A binder for this site on 2-C-methyl-D-erythritol 2,4-cyclodiphosphate synthase from Sodalis glossinidius must cover a sheet where hydrophobic and charged side chains lie side by side. Burying the former is generally favorable, but stripping water from the latter has a cost.

Target sequence: MRIGHGFDVHKFGGEGPLIIGGVRIPYPQGLLAHSDGDVALHTATDALLGAAALGDIGKLFPDTDSAFKGADSRALLREAWRRIAAKGYRLGNLDITLIAQVPKMALHIPQMRVNIAEDLGCHMDDVNVKATTTEQLGFTGRGEGIACEAVALLVRTS

Starting design, a 70-residue helical minibinder: GAEEIRADMRELKASAEAVMRRLEARRARARKIASEDDREFALIIVQNMMDMVQAEYRYWMGREERRRAQ

All structures and binding effects here come from computer prediction, not laboratory measurement. Each step modifies the incumbent, the best design so far, and is compared with it. Residues belong to the binder unless marked as the target's.

## Step 1

In helix 1, E4 has no stable partner, D8 grazes target M1, and S15 touches target R2 and hydrogen-bonds to the target I3 backbone. What does E4I/D8Y/S15E do?

Prediction: It ranks far lower, with no reliable binding mode. Glutamate may crowd the target's first strand, but the replacements cannot be judged separately.

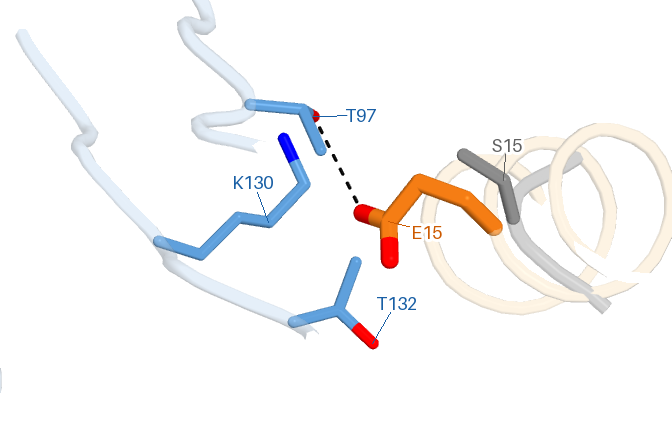
S15E near target T97, K130 and T132 (blue), with the earlier binder overlaid, the old side chain gray and the new one orange. The close-ups each come from a single predicted structure, whose polar contacts are dashed; a bond that most other predictions lack is treated as absent in the text.

## Step 2

In helix 2, M49 contacts target H5, E149 and A150, while W60 covers target M1, G92 and L153 and hydrogen-bonds to target N93. How does M49W/W60F fare?

Prediction: It is expected to be very harmful, and the binder's placement becomes uncertain. Tryptophan may be too bulky at 49, and phenylalanine lacks W60's hydrogen-bond donor.

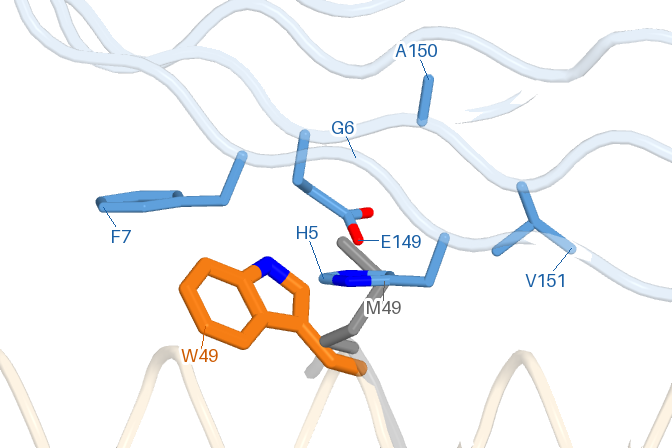
M49W beside target H5, F7 and E149.

## Step 3

V46 brushes target E149; E56 touches target I3, V151 and L153 and hydrogen-bonds to target N93. What follows from V46H/E56Y?

Prediction: It ranks slightly lower. H46 finds no steady partner. Y56 keeps the hydrogen bond but trades target I3 and L153 for target D95, perhaps an awkward fit for a large ring.

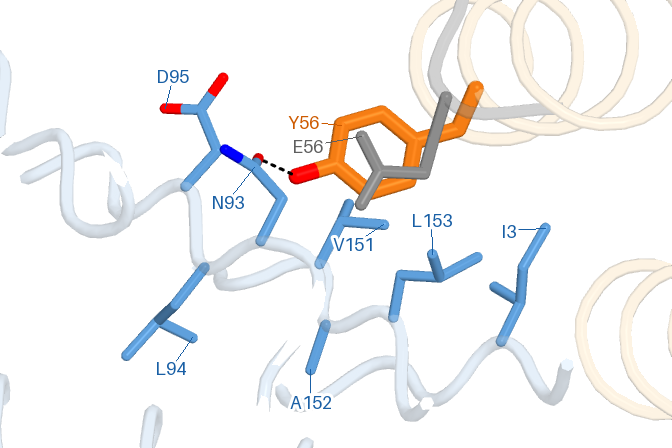
E56Y near target N93, D95 and V151.

## Step 4

What happens when E56N alone replaces that same glutamate?

Prediction: It is predicted to be harmless, and the incumbent stays. N56 hydrogen-bonds to target N93 and D95 but packs only against target V151, so polar gains may offset hydrophobic losses.

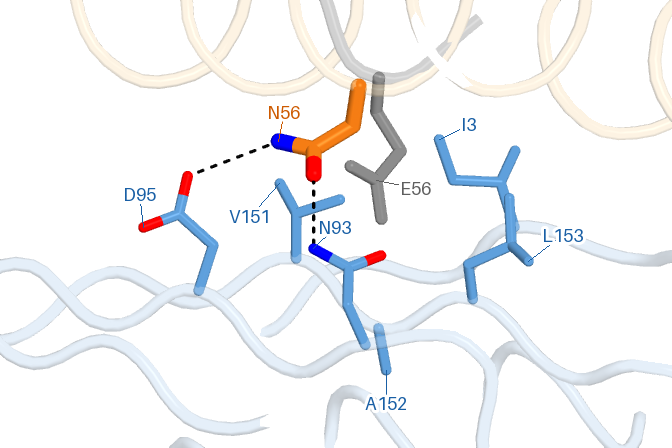
E56N near target N93, D95 and V151.

## Step 5

L12 contacts target M1 and I3, M52 lies across target D95, T97 and V151, and W60 bonds to target N93. Where does L12I/M52H/W60L rank?

Prediction: It ranks lower. H52 hydrogen-bonds to target D95 and E149, but I12 loses a backbone bond to target M1, and L60 loses the bond to target N93. These losses may outweigh the gains.

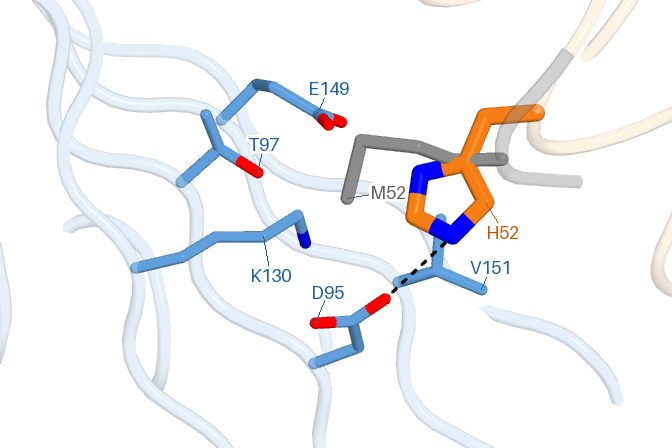
M52H among target D95, T97 and E149.

## Step 6

F41, early in helix 2, rests against target T134 and the target's L137 to T140 stretch. What does F41E do?

Prediction: It is predicted to improve binding and becomes the incumbent. E41 keeps that packing and hydrogen-bonds to target T134 and T140 and the backbone of target F139 and T140. A target helix begins here, and its exposed NH groups probably suit a carboxylate.

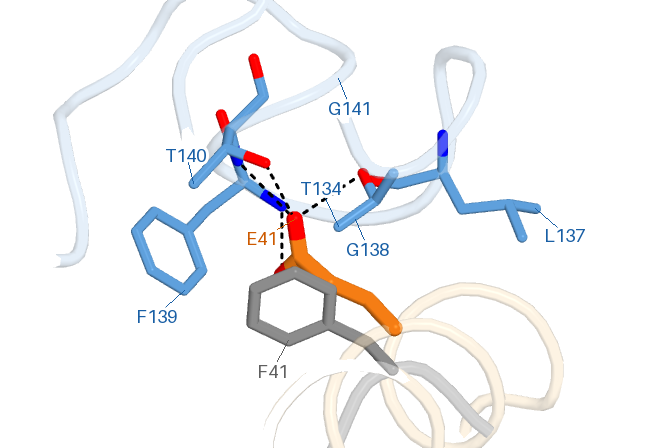
F41E beside target T134, F139 and T140.

## Step 7

D37 forms a salt bridge with target R142 and bonds to the target G138 backbone; E40 and V46 skim target L137 and E149, respectively. How does D37L/E40L/V46H compare?

Prediction: It is far inferior by the score and yields no dependable complex. Leucine cannot reproduce D37's polar links, a plausible but unisolated cause.

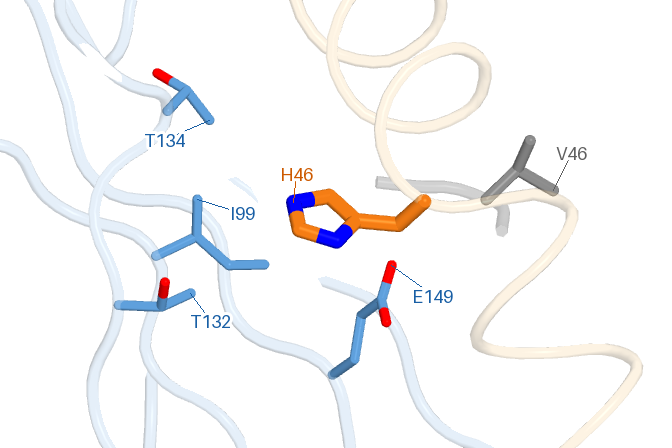
V46H near target I99, T134 and E149.

## Step 8

D8 lies by target M1, L12 touches target M1 and I3, and E41 bonds to the start of the target helix. What comes of D8A/L12F/E41H?

Prediction: It ranks far lower. A8 only grazes target M1, and F12 additionally reaches target L153. H41 keeps a hydrogen bond only to target T140, which may contribute, though any of the three could be responsible.

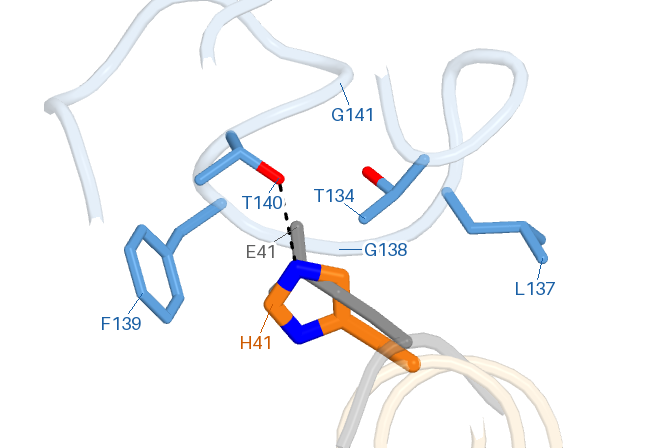
E41H beside target T134, F139 and T140.

## Step 9

M49 now sits against target H5, E149 and V151. What is the effect of M49A?

Prediction: It is predicted to impair binding severely, and no trustworthy arrangement emerges. With these neighbors, alanine may leave a gap at the center of the interface.

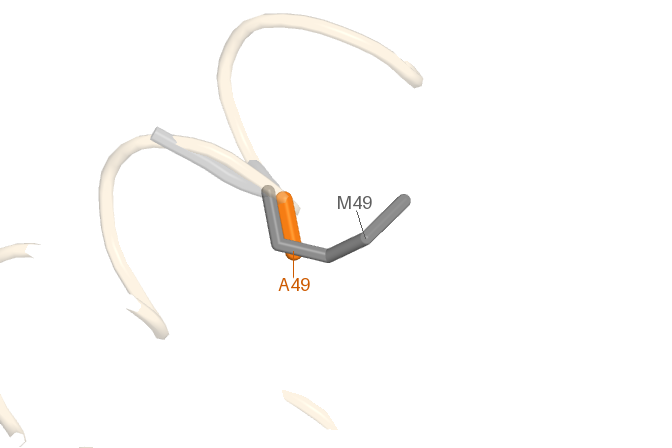
M49A, with the earlier binder overlaid.

## Step 10

S15 touches target R2 and bonds to the target I3 backbone. How does S15T fare?

Prediction: It comes out far behind in the prediction, without a credible docking geometry. Threonine retains a hydroxyl, and the contacts do not explain so large a drop.

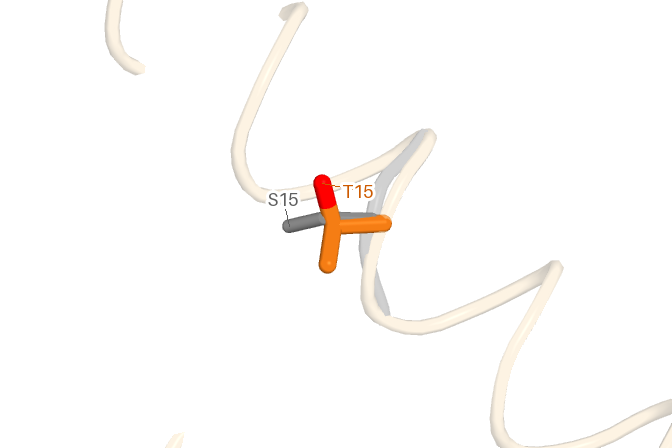
S15T, with the earlier binder overlaid.

## Step 11

S15 meets target R2 and I3, E56 meets target I3, N93, V151 and L153, and R68 has no lasting contact. What about S15T/E56T/R68L?

Prediction: It ranks slightly higher, and all three replacements carry forward. T15 keeps serine's contacts, T56 packs against target V151 and L153 without hydrogen bonds, and L68 stays unengaged. Since S15T alone ranks far lower, its effect appears to depend on its companions.

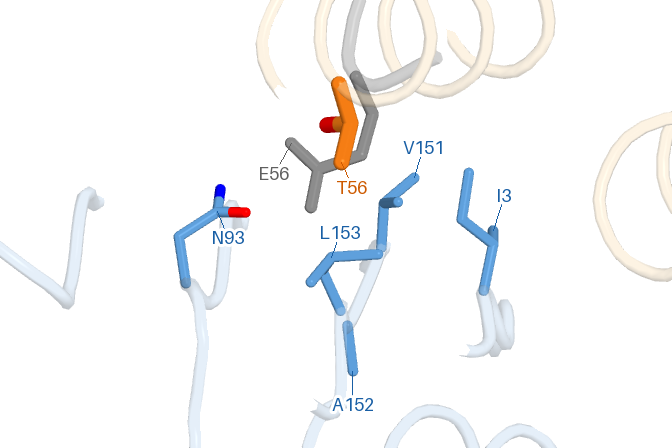
E56T near target N93, V151 and L153.

## Step 12

E64, late in helix 2, leans on target M1. What does E64L change?

Prediction: It ranks about level and is not kept. L64 also touches target M1, suggesting that this peripheral contact needs no charge.

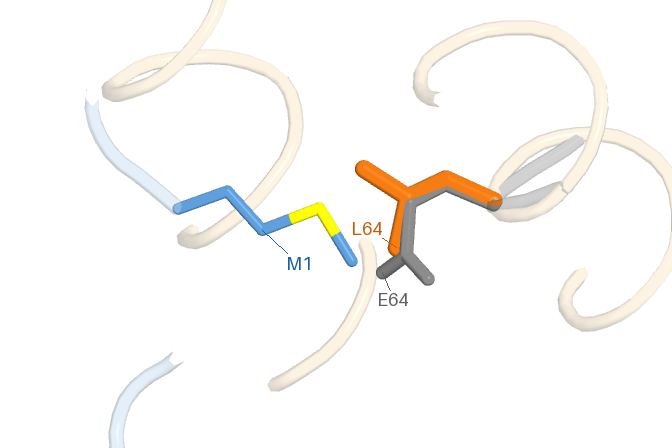
E64L beside target M1.

## Step 13

D8 now hydrogen-bonds to the target M1 backbone, and D38 forms a salt bridge with target R142. Where does D8V/D38Q land?

Prediction: It is predicted to be very harmful, leaving the binding mode unresolved. Removing carboxylates at both ends of the interface may loosen it, though neither replacement is tested alone.

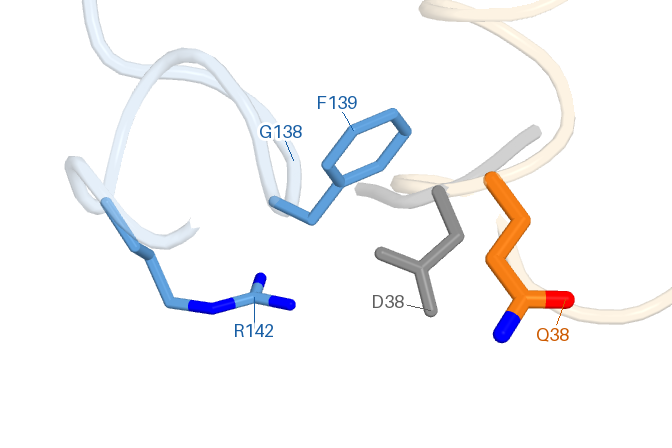
D38Q near target G138, F139 and R142.

## Step 14

N48 hydrogen-bonds to target E149, and M49 touches target H5 and E149. What does N48I/M49A do?

Prediction: It comes out slightly ahead in the prediction and becomes the incumbent. I48 contacts target T97, A49 touches target E149, and R26 gains a salt bridge to that glutamate. Isoleucine appears to compensate for M49A, perhaps by adding packing while leaving the acid free to pair with R26.

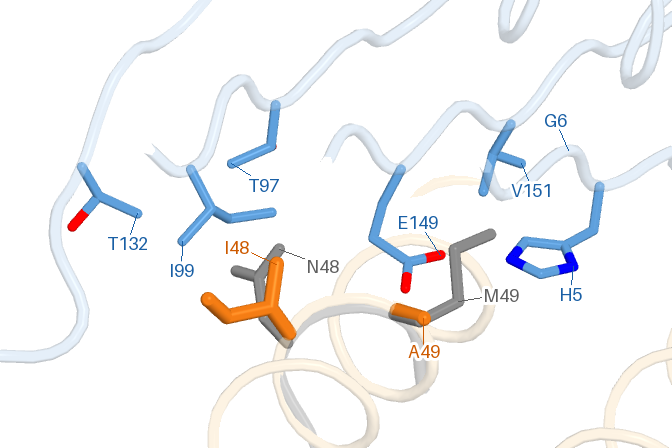
N48I/M49A near target H5, T97 and E149.

## Step 15

E41 bonds to target T134, F139 and T140, while T56 contacts target I3, V151 and L153. How does E41I/T56N compare?

Prediction: It is about equal by the score, so the incumbent stays. I41 packs against target T134 and L137 to F139 without hydrogen bonds, while N56 bonds to target N93. The effects may cancel, or aliphatic packing may serve as well at 41.

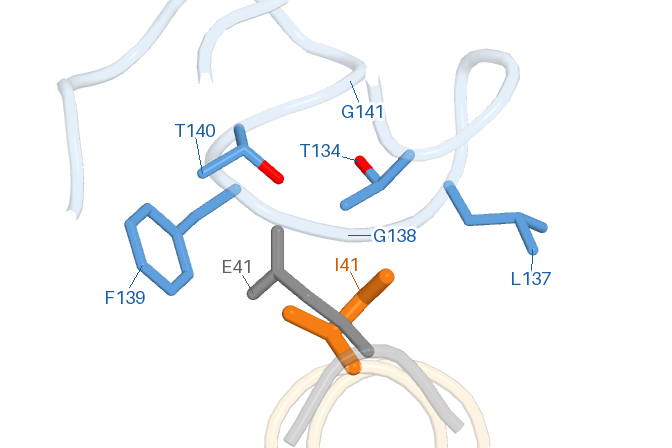
E41I beside target T134, L137 and F139.

## What this target wants

The best design comes from step 14, carries S15T/F41E/N48I/M49A/E56T/R68L, and ranks far higher than the start, with a confidently predicted interface.

Final sequence: GAEEIRADMRELKATAEAVMRRLEARRARARKIASEDDREEALIIVQIAMDMVQATYRYWMGREERRLAQ

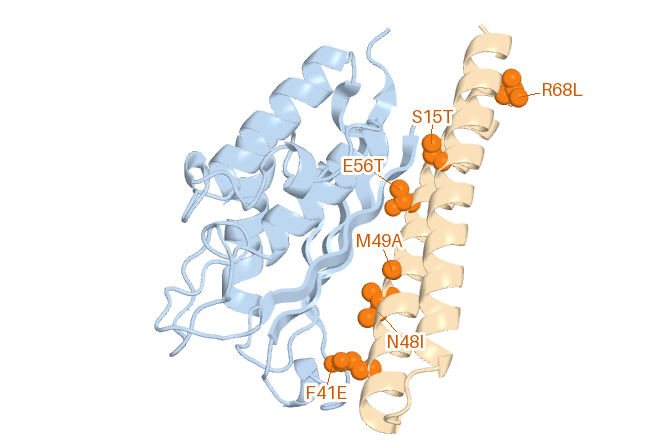
The final complex, with the target pale blue, the binder pale orange and side chains that differ from the start as orange spheres.

Along helix 1, the predictions favor hydrogen bonds from D8, E11, L12 and a small hydroxyl residue at 15 to the backbone of target M1 and I3. Complementary charges frame the site: E11 pairs with target R2 and R156, R26 with target E149, and D37 and D38 with target R142.

On helix 2, they favor glutamate over phenylalanine at 41, the only gain traced to a single replacement, although isoleucine is tolerated alongside N56. Hydrophobic I45, I48, M52 and W60 cover the sheet, with W60 also bonding to target N93. Position 56 accepts glutamate, asparagine or threonine, and 64 accepts glutamate or leucine.

Variants that remove the acids at 8, 37 or 38, or replace W60, rank lower, though always with other replacements present. The predictions also disfavor S15T or M49A alone: T15 is favored only together with E56T/R68L, and A49 only with isoleucine at 48.